# Fitting an antibody Fv to a Salinicoccus GAF domain

The chemical problem here is a surface that mixes charged side chains, several of them arginines, with hydrophobic patches and exposed backbone. A binder has to make up for the water it strips from each polar group it covers. The target is a GAF domain-containing protein from Salinicoccus, and the binder is an antibody Fv. All structures and outcomes below are computed predictions, not assay results.

Target: MTRSDCVGMAEEIRTFDETLVKWTRMTGNMNNRYRRISVAPGKGVAGIVKKTGKPWIVEDVGKEIPLSEKHRYPIIINEKIVSFIAIPILKKGRPEGALIIGYRTPGRISKSLTMDYIEDIQPVCKCELGGVHL

Starting Fv: VH: QVQLVQSGAEVKKPGASVKVSCKASGYTFLVWAIHWVRQAPGQGLEWMGWIEPYDGETNYAQKVQGRVTMTADTSTSTAYMDLRSLRSDDTAVYYCARDGDLIPMAVWGQGTTVTVSS VL: DIVMTQTPLSLSVTPGQPASISCKSSQSTVRNGYESALYWYLQKPGQPPQLLIYENSKRASGVPDRFSGSGSGTDFTLKISRVEAEDVGIYYCMQEGEDSATFGQGTKVEIK

Folding the sequences together gives this model.
Amino acid sequence: MTRSDCVGMAEEIRTFDETLVKWTRMTGNMNNRYRRISVAPGKGVAGIVKKTGKPWIVEDVGKEIPLSEKHRYPIIINEKIVSFIAIPILKKGRPEGALIIGYRTPGRISKSLTMDYIEDIQPVCKCELGGVHL
Amino acid sequence: QVQLVQSGAEVKKPGASVKVSCKASGYTFLVWAIHWVRQAPGQGLEWMGWIEPYDGETNYAQKVQGRVTMTADTSTSTAYMDLRSLRSDDTAVYYCARDGDLIPMAVWGQGTTVTVSS
Amino acid sequence: DIVMTQTPLSLSVTPGQPASISCKSSQSTVRNGYESALYWYLQKPGQPPQLLIYENSKRASGVPDRFSGSGSGTDFTLKISRVEAEDVGIYYCMQEGEDSATFGQGTKVEIK
Repeated sequence: MTRSDCVGMAEEIRTFDETLVKWTRMTGNMNNRYRRISVAPGKGVAGIVKKTGKPWIVEDVGKEIPLSEKHRYPIIINEKIVSFIAIPILKKGRPEGALIIGYRTPGRISKSLTMDYIEDIQPVCKCELGGVHL
Repeated sequence: QVQLVQSGAEVKKPGASVKVSCKASGYTFLVWAIHWVRQAPGQGLEWMGWIEPYDGETNYAQKVQGRVTMTADTSTSTAYMDLRSLRSDDTAVYYCARDGDLIPMAVWGQGTTVTVSS
Repeated sequence: DIVMTQTPLSLSVTPGQPASISCKSSQSTVRNGYESALYWYLQKPGQPPQLLIYENSKRASGVPDRFSGSGSGTDFTLKISRVEAEDVGIYYCMQEGEDSATFGQGTKVEIK
């Protein structure tokens, strides 16, 4: 297991006429600006994993995310994340949030080992992946 | 258009309480924290605290801890600041201010004058 | 707590001349190896404060390019290259702690 540089949790915020995705908790964050990030459903890191319902693993942001698309991921830019694991958080069986595990130095993530890691951290995570109502 | 519209001026006696309202419009109220900042006559800005309307989490400045309660009513998109045990040095203009995209206190209300006189 | 100290507390400036305001924090606010950002607000006469500069040097939307911010660590500066009548007011620096905010005492800018 590789100790992460930051961990964040995103949630859908629903009103009667709008839904937005907001980063509601972080540890290891550089500043409090994550509280000031809001994206439409299906957008950003959290929106993508909510939409797909699957983990998104990026070993190298510089290689795997085109420069023209980086503006779509303000949490990555704001927290200077160079690699990450994003995992959907389920509420009542539906993907309604996301967990991000971020690294600011290269070479910290292997996609093959990361899937084993995700399965091992589920029981020790303070958030309940799959069925946590937030 | 994003707006924060505050309740009208208040005159209070020492020992009383005041509750100032801040009604938000033009954006999704739940998304952004609301700060309260006051300004005594001829003085600078003093940060009092913030509330996250989404979950009601608050953090208060030490000087007002124990006397202030900040709340948010998501059904009316209105934030409230309740200041108790008023003293004459609580006389000030009270502002609410909303965070914006990566920016603290990006949008401000018009201010509410609270006068505490014996 | 962080104390933000502005100098000078008052400026009287001939129109068209430059102005410079210093803001010093009592301690560097480093979080996980990264410094907290500094913000500048302007309060024009009879108005609420408005954001001028964010993240040390970035101008808020609609702010003229005669305003510039600089600095890092504990020492920060706001400069106005050519003061105009509409720039009159009180300028505040602000820096965030982990869950809090602290304003400087303010610098009043007047036209001579």

Binder residues are marked HC (heavy chain) or LC (light chain), and unmarked residues belong to the target. Numbering is sequential along each chain rather than following an antibody scheme. Each mutant is built on the current lead and compared with it.

## CDR-H3 and the target around R36

The HC G100W replacement reduces predicted affinity for the target. The glycine only grazes R36, and with tryptophan the complex has no reliably modelled arrangement. The loop may lack room for an indole, or it may need glycine's backbone freedom.

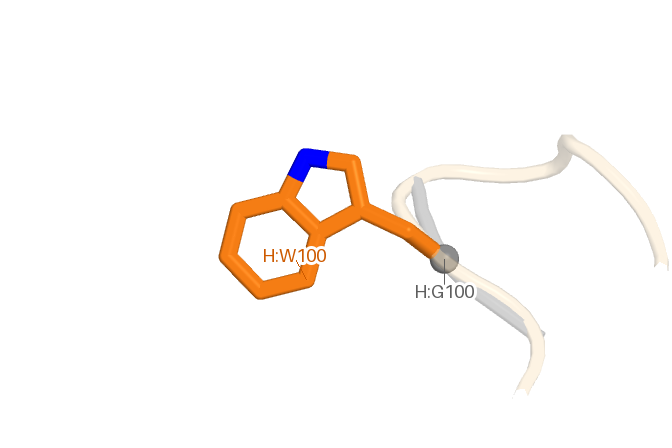
HC G100W is overlaid on the earlier pose, old side chain gray and new orange, with no target residue (blue in close-ups) near enough to draw. In every panel, a dashed line is a polar contact in that particular model; the text goes by what most predictions agree on, which may be fewer bonds.

Mutant HC D99G is classed as strongly affinity-reducing in the prediction. The aspartate lies against R36 and forms a salt bridge with it. Glycine offers neither charge nor side-chain surface, and no dependable pose emerges, which suggests that this pairing anchors the loop.

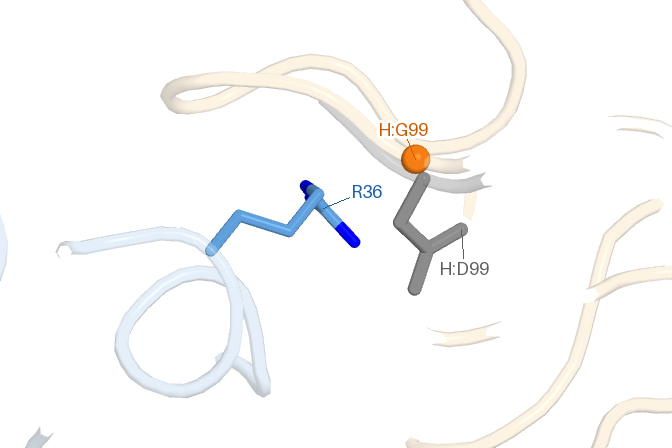
HC D99G is shown beside target R36.

HC D101Q may make the binder far more potent at binding, according to the model. The aspartate only brushes R36 and I37, whereas glutamine rests on I37 and hydrogen-bonds to the S38 backbone. A longer, neutral amide probably reaches this strand more easily and costs less to bury. Elsewhere, LC E35 gains a backbone-to-backbone hydrogen bond with M30, while LC N32 loses its bond to the N29 backbone. This mutant becomes the current lead.

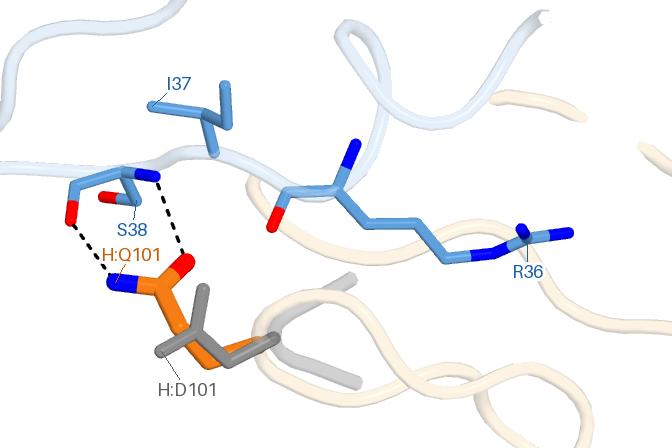
HC D101Q is shown with target R36, I37 and S38.

HC L102V appears detrimental to predicted binding. Valine keeps the main-chain hydrogen bond with R36 but gives up leucine's packing against R33 and I37, and the bond between LC E35 and M30 also goes. Valine is presumably too short to span this patch.

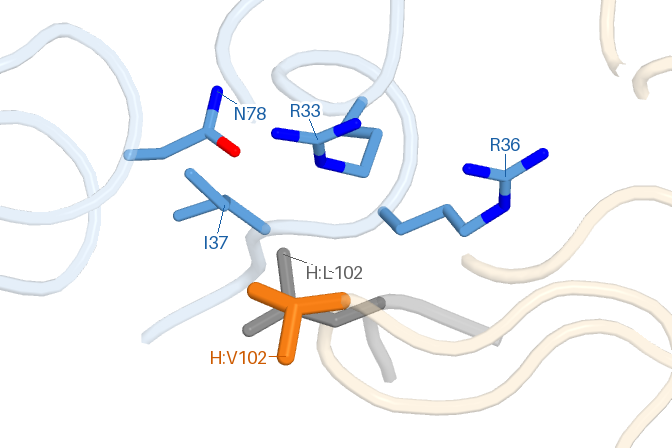
HC L102V is shown among target R33, R36, I37 and N78.

## Heavy-chain loops along the target's strands

On a quick pass, HC Y54I seems binding-neutral in the model. This CDR-H2 tyrosine hydrogen-bonds to E11 and sits against I13 and T24. Isoleucine retains only the I13 contact, and HC L30 loses its own contact with I13. The contacts do not explain why these losses are tolerated. The current lead keeps tyrosine.

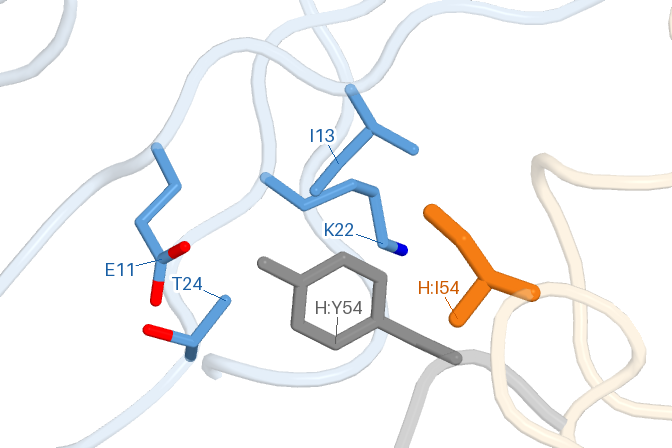
HC Y54I is shown with target E11, I13, K22 and T24.

The HC Q101R replacement lowers computed affinity. Arginine still bonds to the S38 backbone but no longer lies against I37. Since glutamine outperforms both aspartate and arginine, the likely preference is for an uncharged polar group that fits closely against the strand.

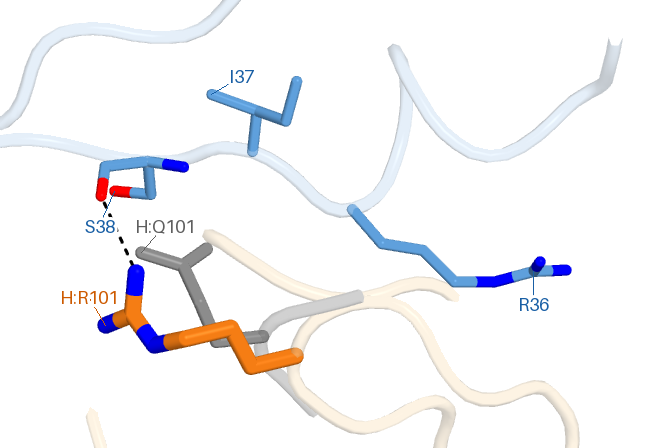
HC Q101R is shown next to target R36, I37 and S38.

## CDR-H3 and CDR-L3 at the arginine-rich helix

The double mutant HC P104A/LC D99Y is classed as affinity-enhancing in the prediction. The CDR-H3 proline presses against R36, which alanine only skims. In CDR-L3, the aspartate's hydrogen bond to N32 and salt bridge with R35 give way to a glancing tyrosine contact with N32, while LC Y34 gains a hydrogen bond to N32.

These changes are mostly losses, so they do not readily explain the gain, and this comparison cannot assign it to either replacement. Both are carried into the current lead.

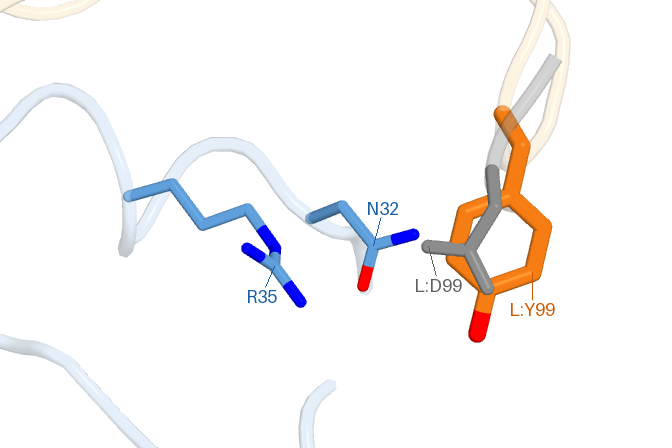
LC D99Y is shown with target N32 and R35.

HC L102G is predicted to leave the binder less potent at binding than the current lead. Leucine now nestles against R33, I37 and N78, and glycine preserves only the main-chain bond with R36. As with valine, that bond apparently cannot make up for missing side-chain packing.

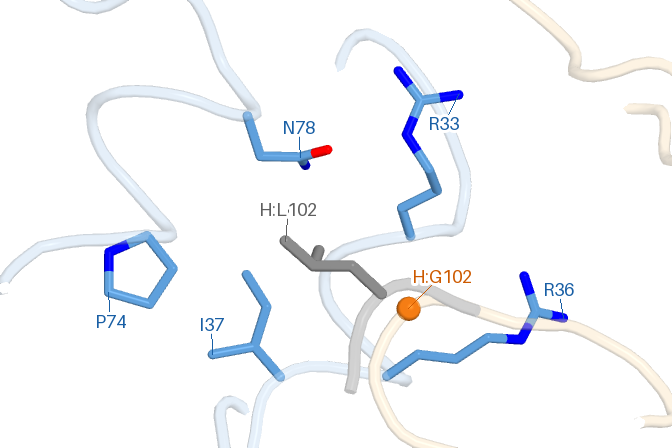
HC L102G is shown among target R33, R36, I37, P74 and N78.

HC D99W appears severely detrimental to modelled binding. It removes the carboxylate paired with R36, and the Fv can no longer be placed with confidence. Tryptophan can stack on arginine in other settings, but the poor showing of both glycine and tryptophan points to a need for a compact acid here.

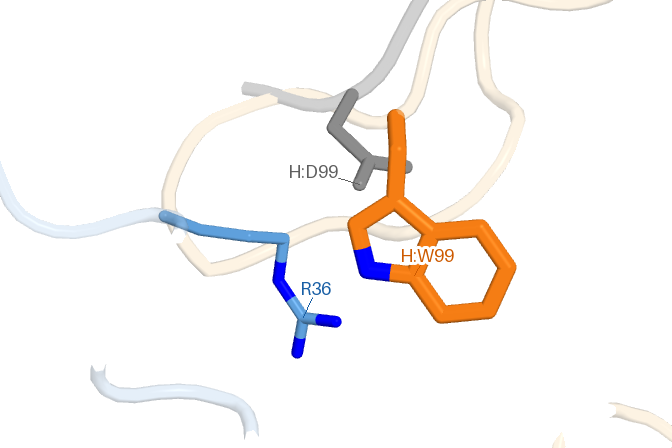
HC D99W is shown beside target R36.

A quick look at LC A101F says it helps predicted binding. The CDR-L3 alanine has no consistent target contact, and phenylalanine just reaches R36. So light a touch hardly explains the gain, though the ring might fill space or steady the neighbouring loops. The phenylalanine joins the current lead.

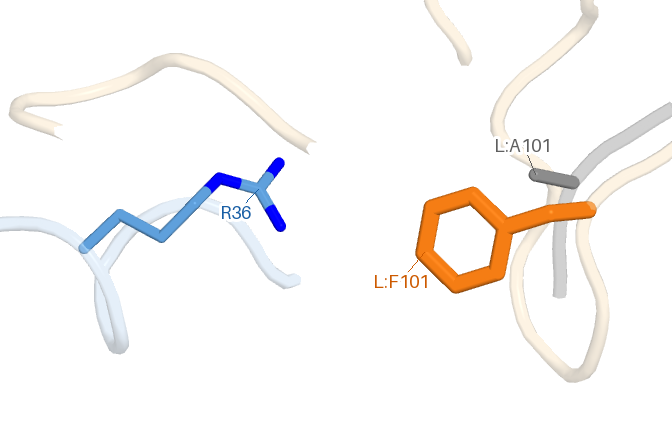
LC A101F is shown near target R36.

## CDR-H2 and the loops around R33 and R35

The HC E52R/E57Y replacements sharply reduce predicted affinity. In the current lead, HC E52 forms salt bridges with K22 and R35, and HC E57 also pairs with R35. The new arginine and tyrosine scarcely meet R35. In addition, HC T28 loses its hydrogen bond to E18, and HC Y54 loses its bonding and packing with E11. Lost charge complementarity is the likely cause, although the pair does not reveal each replacement's share.

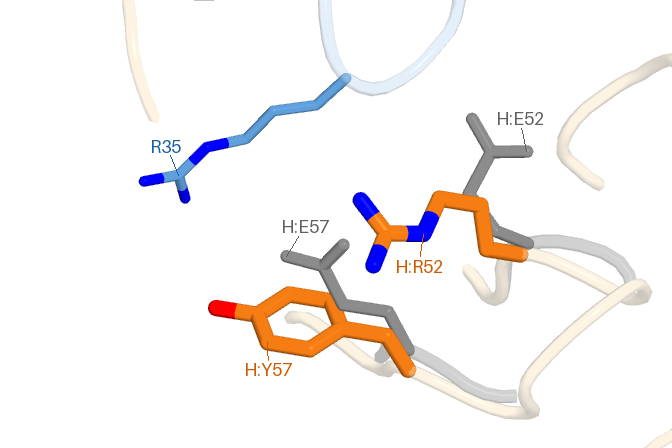
HC E52R/E57Y is shown at target R35, with the old binder overlaid on the new pose.

Mutant HC L102M/LC E35Q is classed as affinity-neutral by the computation. Methionine reproduces leucine's packing against R33, I37 and N78 and its main-chain bond with R36, as a long hydrophobic side chain plausibly would. In CDR-L1, glutamine keeps the backbone hydrogen bonds with M30 and R33, trading the K80 salt bridge for contact against M30. Both replacements may be tolerated, or their effects may cancel. Neither is kept.

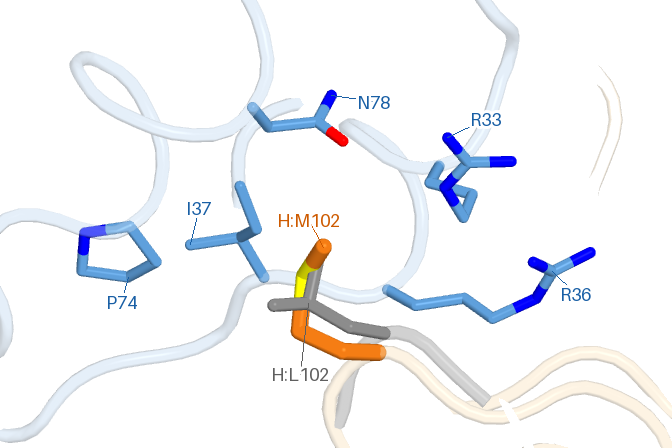
HC L102M is shown among target R33, R36, I37, P74 and N78.

HC E57W is expected to render the binder less potent at binding. The salt bridge with R35 shrinks to a marginal contact and LC Y34 loses its hydrogen bond to N32, although HC Q101 picks up packing against I37. An aromatic ring seems a poor substitute for a carboxylate beside R35.

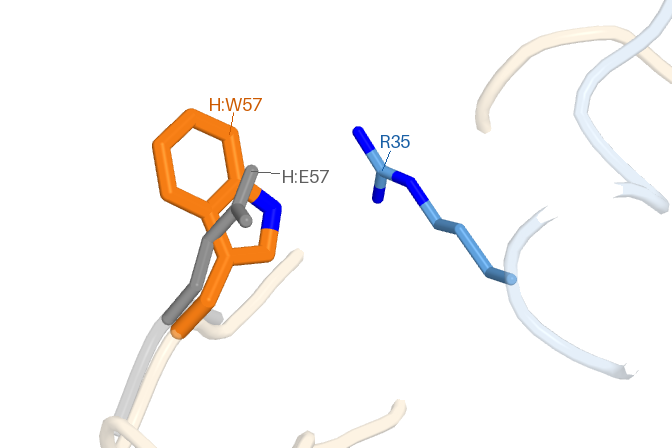
HC E57W is shown beside target R35.

## The CDR-L3 edge

The reversion LC Y99D appears inconsequential for predicted binding, and tyrosine stays. Neither residue holds a persistent target contact in this background, so the aspartate does not recover its earlier partners. This hints that HC P104A matters more in the earlier double mutant, but the arrival of LC F101 in between leaves that uncertain.

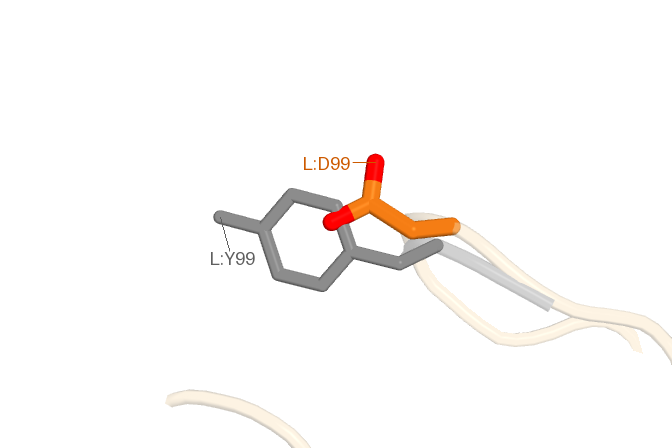
LC Y99D is shown with no target residue close enough to draw.

At a glance, LC F101P seems to hurt computed binding. The faint contact with R36 disappears, along with HC Y54 packing against E11 and the LC E35 backbone bond to R33. Meanwhile, HC V31 gains contact with L20, and HC Q101 with I37. Phenylalanine outperforms both alanine and proline, perhaps because its bulk supports the interface indirectly.

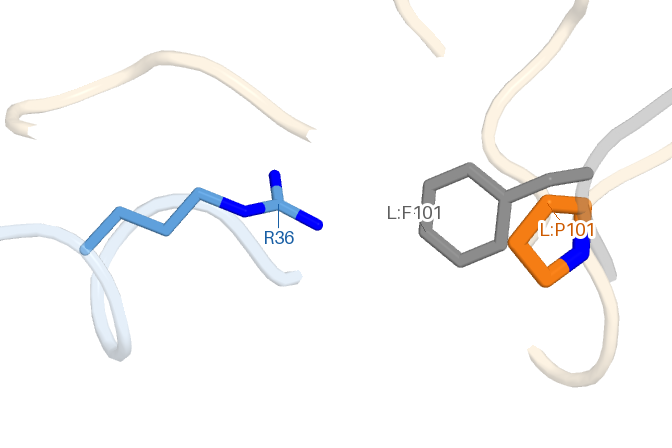
LC F101P is shown near target R36.

## The CDR-H2 and CDR-L1 flanks

The HC E52R replacement greatly reduces modelled affinity by itself. The salt bridges with K22 and R35 vanish, and a positive charge now sits close to R35. HC Y54 lets go of E11, HC L30 shifts from I13 to T15, and HC T28 settles against E18. Repulsion probably disturbs this whole flank, and the charge reversal could account for much of the loss with HC E52R/E57Y.

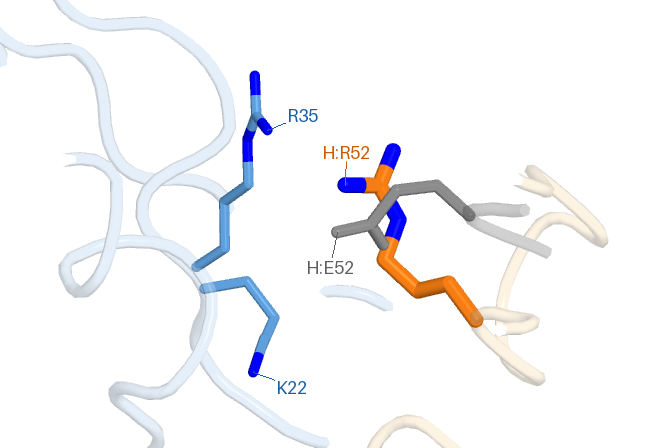
HC E52R is shown with target K22 and R35.

Mutant LC G33Y is classed as affinity-neutral in the prediction and is not kept. Glycine and tyrosine both make only passing contact with M30, so the added ring seems to find little to do.

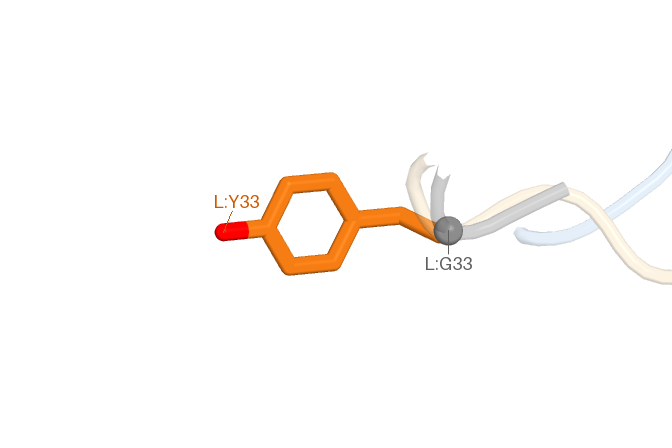
LC G33Y is shown with no target residue near enough to draw.

## What this target wants from a binder

The best design overall carries HC D101Q/P104A and LC D99Y/A101F. It is predicted to bind far better than the starting Fv, with a confidently modelled interface.

Final Fv: VH: QVQLVQSGAEVKKPGASVKVSCKASGYTFLVWAIHWVRQAPGQGLEWMGWIEPYDGETNYAQKVQGRVTMTADTSTSTAYMDLRSLRSDDTAVYYCARDGQLIAMAVWGQGTTVTVSS VL: DIVMTQTPLSLSVTPGQPASISCKSSQSTVRNGYESALYWYLQKPGQPPQLLIYENSKRASGVPDRFSGSGSGTDFTLKISRVEAEDVGIYYCMQEGEYSFTFGQGTKVEIK

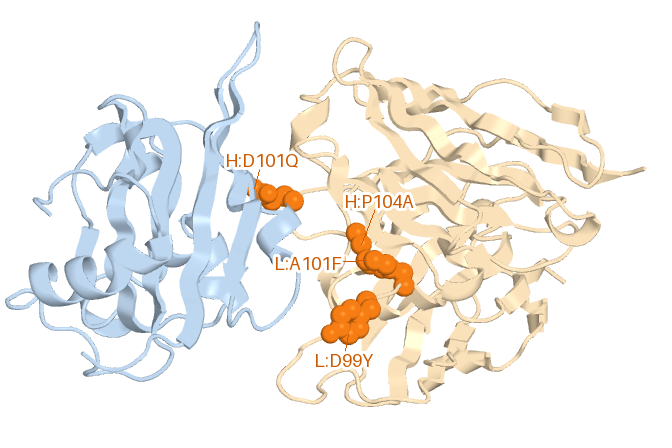
The whole final complex is shown with the target pale blue, the binder pale orange and side chains that differ from the start as orange spheres.

Above all, the predictions favor acids facing the target's basic residues: HC D99 at R36, HC E52 at K22 and R35, and HC E57 at R35. Beside them, they favor a neutral amide at HC 101 to reach the S38 backbone, and a long hydrophobic side chain at HC 102 to cover R33, I37 and N78. Leucine suits that spot, and methionine may too. Phenylalanine is preferred at LC 101 despite little direct contact, while alanine at HC 104 is supported only as part of a pair.

CDR-H1, LC Y34 and the LC E96 salt bridge with R36 also form part of the modelled interface, but no mutant tests them directly. HC 54, LC 33 and LC 99 show some tolerance for change.

The predictions argue against removing or reversing the key heavy-chain acids, placing a charge at HC 101, shortening HC 102, or putting tryptophan's bulk at HC 100. Negative charge seems to pay off where it meets a basic partner directly, and merely being near the arginines is not enough.